Nanobody design against omega-amidase

The target is omega-amidase from Pleocyemata: MASKLRLALIQMSVGDNKAKNIARAVQLIREAAGGGAQLVALPECFNSPYGTNYFHQYAETIPGESTEALSTVAKKFGLYIVGGSIPERDEDKVYNTCTVWGPQGDMIAKYRKYSLHRATIPNSSHTTLTEYLHSSIYVAVVRS

The starting nanobody, numbered sequentially along its chain: EVQLVESGGGLVQAGGSLRLSCVASGITISGDYLAWYRQPPGNERDWVATIFDRLTFYADSVKGRFTVSRDNAKNTLYLQMNSLEPEDTATYYCWDDQHGIWGQGTLVTVSS

Every structure and effect on binding here is computed by a predictive model, not measured.

The first step makes Thr50→Ile and Leu55→Ile in the binder's CDR2. Thr50 rests on target Ala23, and Leu55 on target Ala69 and Thr72. The change seems to hurt predicted binding badly against the starting design, our first reference. The model cannot place the variant reliably. A bulkier residue 50 or a differently branched residue 55 may fit poorly against these helices.

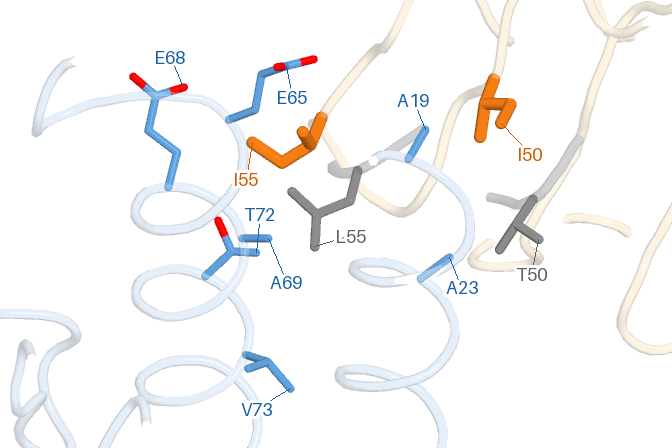
Thr50→Ile and Leu55→Ile near target Ala23, Ala69 and Thr72, with old side chains gray, new ones orange and target residues blue. Each close-up shows one of several predicted models, with close polar atoms joined by dashes; the text follows the consensus of the predictions, so the two can differ.

Next come Tyr33→Val in CDR1 and Phe57→Leu in CDR2. Tyr33 hydrogen-bonds to the backbone of target Ala23 and lies against Ala23, Val26 and Gln27, while Phe57 covers target Ala19, Ile22, Ala23 and Val26. As long as both edits are included, the binder is expected to fall far below the reference. No dependable pose emerges, perhaps because smaller side chains leave this largely nonpolar helix face uncovered.

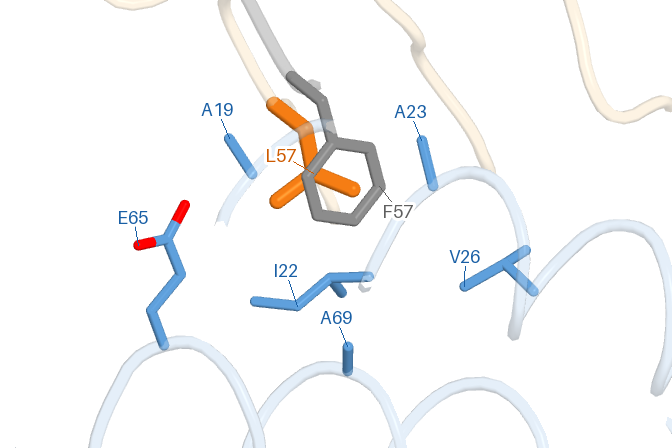
Phe57→Leu near target Ala19, Ile22, Ala23 and Val26.

Phe52→Leu alters a CDR2 ring that touches target Val26, Arg30, Val73, Lys76 and Phe77. Here predicted binding suffers greatly, and the docking becomes uncertain. In this setting the ring probably bridges two target helices in a way leucine cannot.

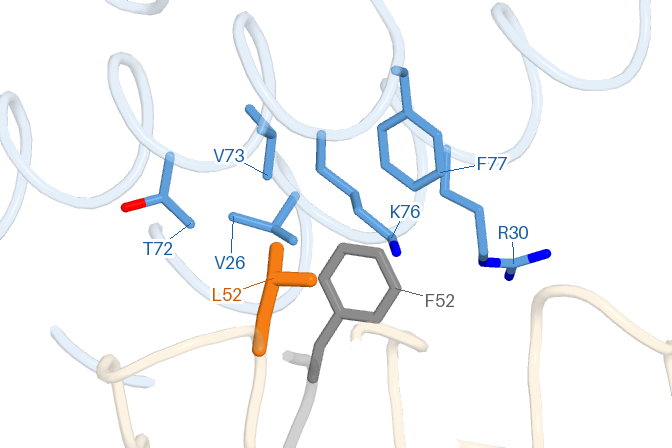
Phe52→Leu near target Val26, Arg30, Val73 and Phe77.

Arg54→Asn and Leu55→Thr change neighbors in CDR2. Arg54 hydrogen-bonds to target Thr72, and Leu55 meets Ala69 and Thr72. If tested, the pair should come out far behind the reference. The model settles on no binding mode. Losing leucine's nonpolar surface is a plausible cause, though the edits cannot be separated.

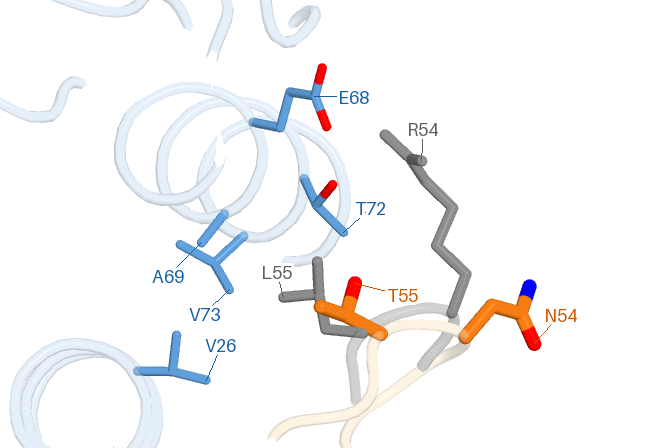
Arg54→Asn and Leu55→Thr laid onto the earlier design's pose, near target Ala69 and Thr72.

The next step pairs Asp53→Tyr with Phe57→Trp. Asp53, in CDR2, touches target Thr72 and forms a salt bridge with Lys76, while Phe57 covers the patch around Ile22. The prediction amounts to a setback. Trp57 keeps the same partners, but Tyr53 touches only Thr72. Binder Thr50 also loses Ala23, and Phe52 loses Lys76, so the larger rings may disturb the loop's fit.

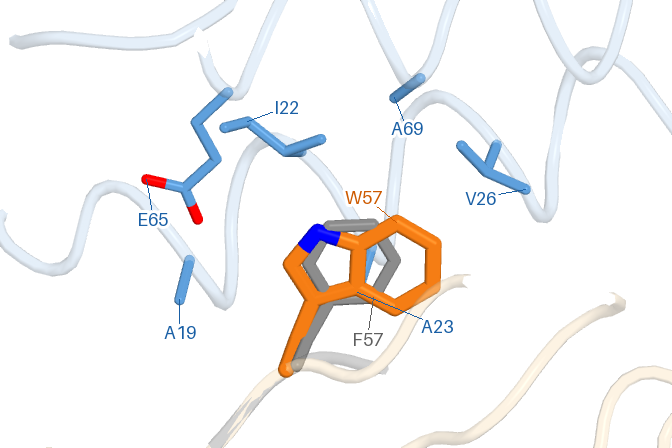
Phe57→Trp near target Ala19, Ile22, Ala23 and Val26.

Tyr33→Leu replaces the ring bonded to the target's Ala23 backbone, and Trp95→Gln changes a CDR3 residue with no lasting target contact. With these introduced, predicted affinity falls steeply, and no trustworthy complex forms. Leucine lacks tyrosine's ring and hydroxyl, but Trp95 might also support the binder's own structure.

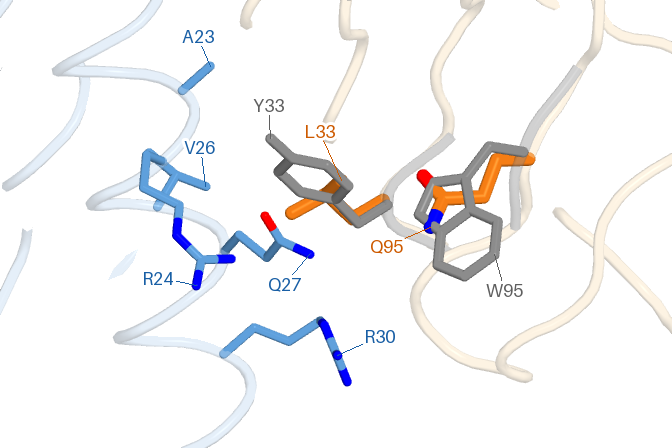
Tyr33→Leu and Trp95→Gln near target Ala23, Val26 and Gln27.

Now take Asp53→Glu and Gln98→Asn. Asp53 meets target Thr72 and Lys76, and Gln98, in CDR3, lies against target Arg30 and hydrogen-bonds to it. The change seems to help predicted binding, and this design becomes the reference. Glu53 keeps the Lys76 salt bridge but leaves Thr72, and Asn98 keeps the Arg30 hydrogen bond. Binder Tyr33 gains contact with Arg30, while Phe52 loses Lys76. The new side-chain lengths may suit these basic partners better.

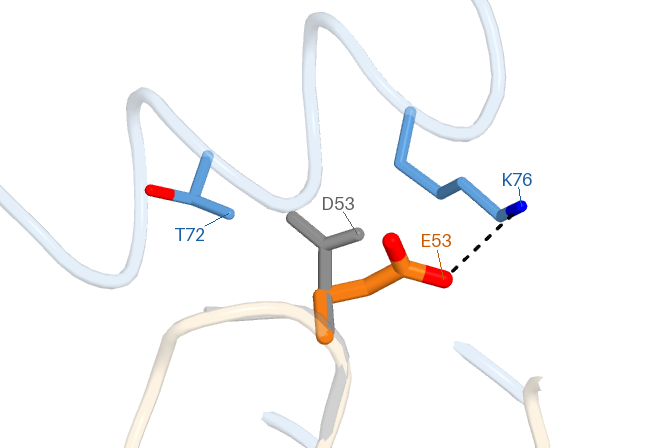
Asp53→Glu near target Thr72 and Lys76.

Tyr33→Asp and Phe57→Ile alter the two rings that lie along the target helix from Ala19 to Arg30. With both included, the binder is expected to underperform the reference by a wide margin. Its position is unresolved. Lost aromatic coverage is again a likely cause, and a carboxylate would suit this nonpolar surface poorly.

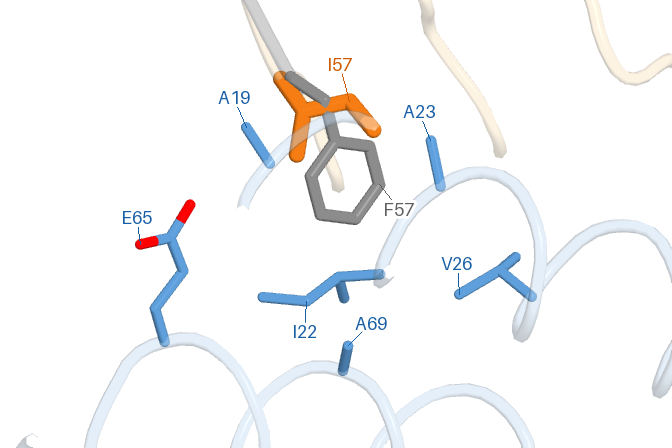
Phe57→Ile laid onto the earlier design's pose, near target Ala19, Ile22 and Val26.

The following step makes Phe52→Val and Arg54→Thr. Phe52 touches target Val26, Arg30, Val73 and Phe77, and Arg54 bonds to Thr72. On these edits, predicted binding improves, and both pass into the new reference. Val52 touches only Val26, and Thr54 has no stable partner. In CDR1, the Gly31 backbone now hydrogen-bonds to target Arg30, and Asp32 forms a salt bridge with it. Tyr33 gains Arg24 but gives up Val26, Arg30 and its Ala23 backbone bond. Removing the ring may let CDR1 engage Arg30, and removing a positive charge may suit this basic surface. Leucine fared badly at 52 among different neighbors, so smaller is not simply better.

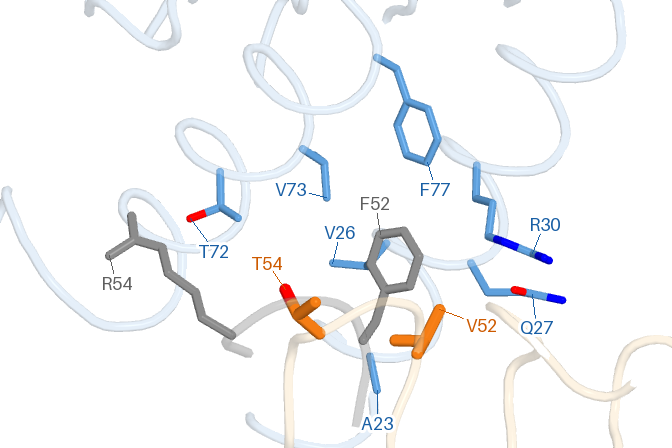
Phe52→Val and Arg54→Thr near target Val26, Arg30 and Thr72.

Consider Gly31→Tyr with Glu53→Trp. Gly31 bonds to target Arg30 through its backbone, and Glu53 now touches Phe77 and Arg30, forming a salt bridge with the latter. This variant should come out far behind the reference in predicted binding. Tyr31 keeps the backbone bond and Trp53 meets Thr72, Lys76 and Phe77, but the Arg30 salt bridges from both 53 and Asp32 vanish. Bulky rings may disrupt the polar cluster around that arginine.

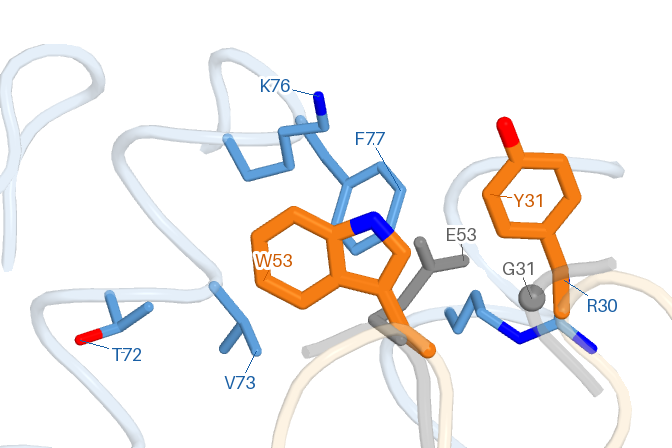
Gly31→Tyr and Glu53→Trp near target Arg30, Lys76 and Phe77.

Val52→Phe is combined with Asn98→Gly. Val52 touches target Val26, and Asn98 now hydrogen-bonds to Gln27. The computed result is a setback. Phe52 regains Arg30, Val73 and Phe77, Tyr33 returns to its Ala23 bond and Val26 while leaving Arg24, and binder Asp97 bonds to Gln27. However, Gly31 and Asp32 release Arg30, which Gly98 only grazes. This suggests the ring competes with CDR1 for Arg30, though losing the Asn98 bond may also contribute.

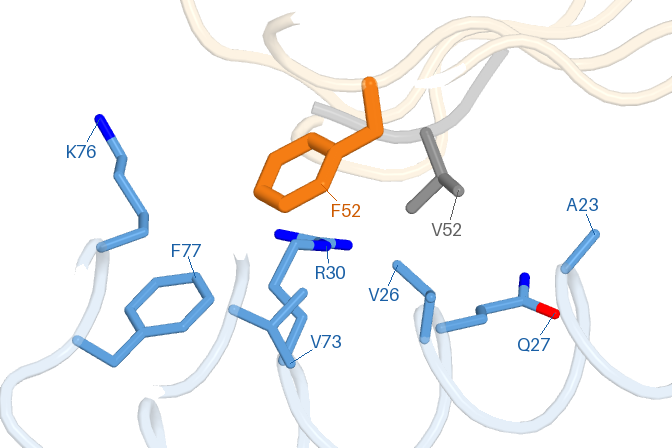
Val52→Phe near target Val26, Arg30, Val73 and Phe77.

Gly31→Thr, alone, changes the residue whose backbone bonds to target Arg30. With it introduced, predicted affinity drops sharply. Thr31 keeps that bond and adds another to Arg30, so the contacts do not explain the loss. The loop may need a backbone shape that glycine adopts most easily.

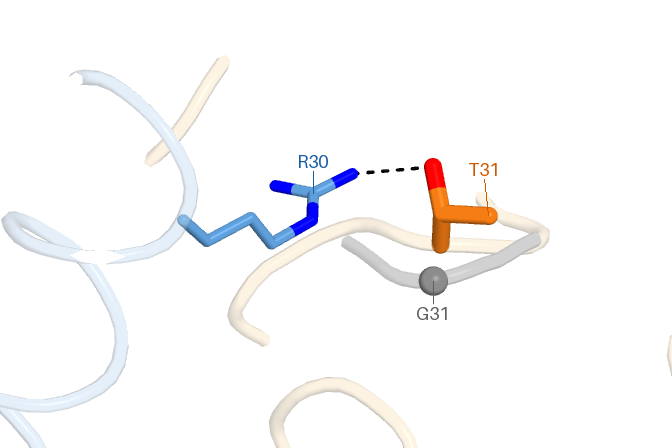
Gly31→Thr near target Arg30.

Tyr58→Arg changes a CDR2 residue that only brushes target Ala19. It seems to do essentially nothing to predicted binding, and the reference stays. Arg58 is just as marginal, suggesting a tolerant position at the rim.

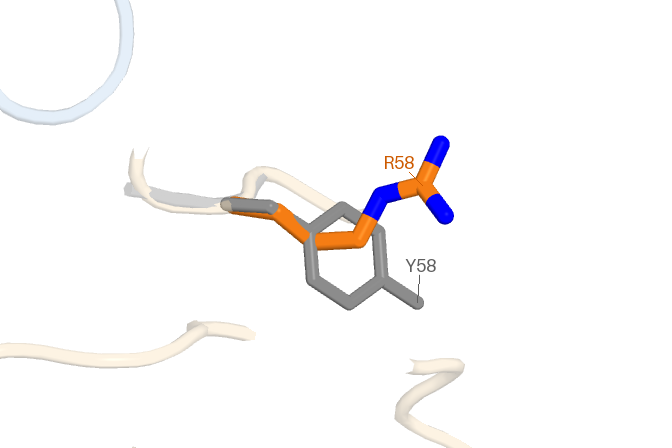
Tyr58→Arg, with no target residue close enough to be drawn.

Next are Thr50→Leu and Leu55→Asp. Thr50 sits on target Ala23, and Leu55 now touches Val26, Ala69 and Thr72. As long as these are included, the binder is expected to trail the reference badly. No reliable pose is found. Leucine may crowd Ala23, and aspartate would bring charge into a mostly nonpolar site.

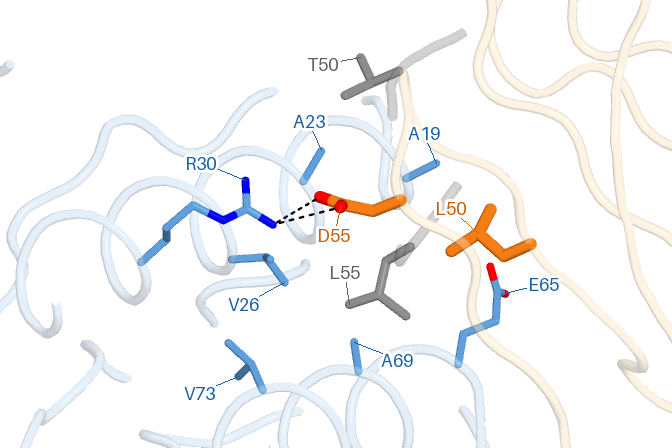
Thr50→Leu and Leu55→Asp near target Ala23, Val26 and Ala69.

Ser30→Arg in the binder's CDR1 comes with Glu53→Gly. Ser30 skims target Arg30, while Glu53 pairs with that arginine and touches Phe77. Predicted binding suffers heavily, and the model cannot dock the variant with confidence. The added positive charge may repel target Arg30, and glycine offers no side chain to replace glutamate's contacts.

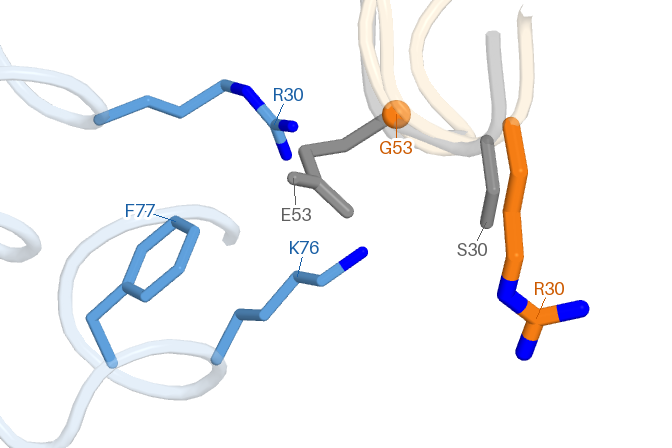
Ser30→Arg and Glu53→Gly near target Arg30, Lys76 and Phe77.

Asp32→Glu lengthens the CDR1 acid that forms a salt bridge with target Arg30. If tested, it should come out about level with the reference, and it is not carried forward. Glu32 only grazes Gln27 and Arg30, and Asn98 loses its Gln27 bond. Neither lost interaction appears essential.

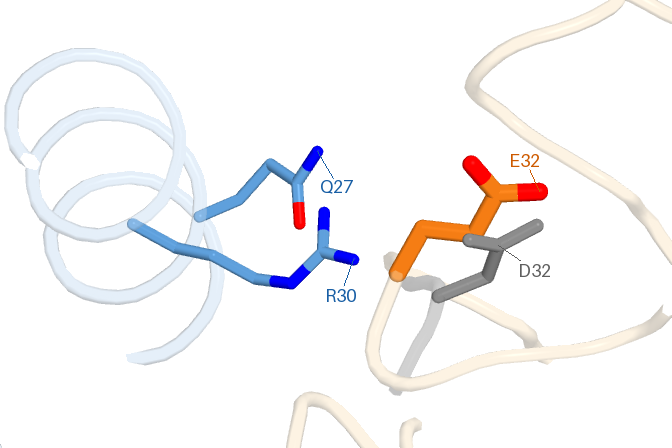
Asp32→Glu near target Gln27 and Arg30.

Gly100→Lys changes a CDR3 residue with no persistent target contact. The prediction is an improvement, making this the reference. Lys100 has no persistent partner either, so contacts do not explain the gain, though an effect on loop shape is possible.

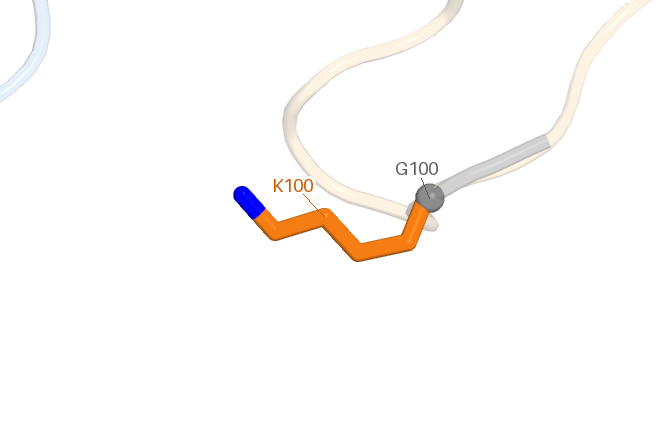
Gly100→Lys, with no target residue close enough to be drawn.

Asp32→Asn and Glu53→Gln neutralize two acids. Both form salt bridges with target Arg30, and Glu53 also pairs with Lys76 and touches Phe77. With these introduced, predicted affinity holds about steady, and the reference stays. Asn32 hydrogen-bonds to Arg30, Gln53 still lies against Arg30 and Phe77, and binder Lys100 comes near the like-charged target Arg24. Shape and polarity may matter more here than charge.

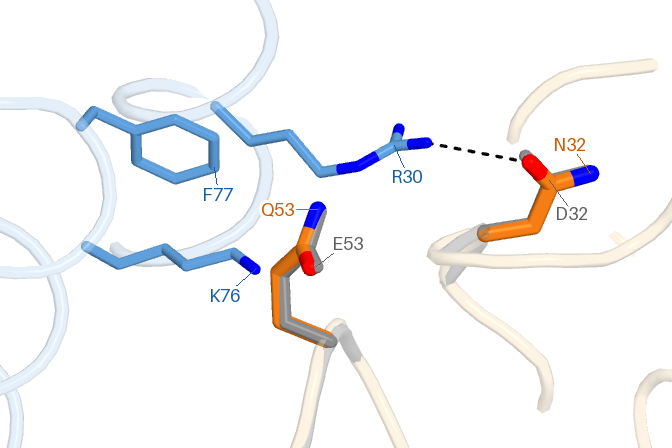
Asp32→Asn and Glu53→Gln near target Arg30, Lys76 and Phe77.

The best design overall carries Phe52→Val, Asp53→Glu, Arg54→Thr, Gln98→Asn and Gly100→Lys. It has a confidently modelled interface and is predicted to bind far better than the start.

Its sequence is: EVQLVESGGGLVQAGGSLRLSCVASGITISGDYLAWYRQPPGNERDWVATIVETLTFYADSVKGRFTVSRDNAKNTLYLQMNSLEPEDTATYYCWDDNHKIWGQGTLVTVSS

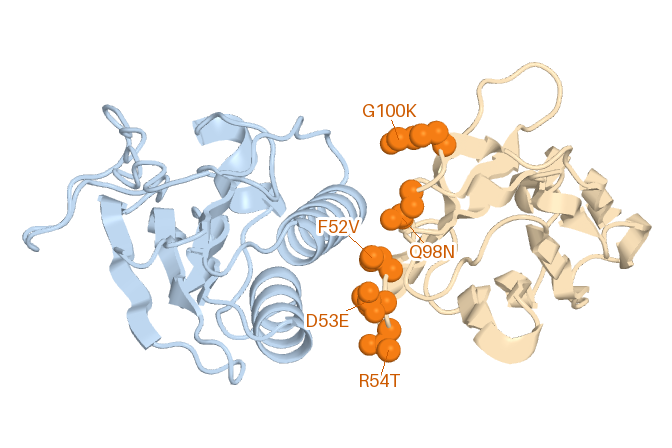
The final complex, with the target pale blue, the binder pale orange and side chains that differ from the start as orange spheres.

The predictions favor a binder that covers the target's nonpolar helical surface and offers polar partners to the basic residues beside it. The binder's Tyr33 lies over Ala23, Arg24 and Gln27, Phe57 over Ala19, Ile22 and Ala23, and Leu55 over Val26, Ala69 and Thr72, with compact Thr50 on Ala23. Every variant replacing one of these four scores worse, though always with two edits at once. Framework Trp47, on target Asn17, Ala19 and Lys20, and Asp97, paired with target Arg24, go untested.

Around target Arg30, the predictions favor glycine at binder position 31 and acids or their matching amides at 32 and 53. They also favor Val52 together with Thr54, Asn98 alongside Glu53, and Lys100, while position 58 tolerates arginine. They argue against side chains at 31, large rings or glycine at 53, extra bulk at 50, polar residues at 55 and loss of the rings at 33 and 57, although most of these warnings rest on paired edits.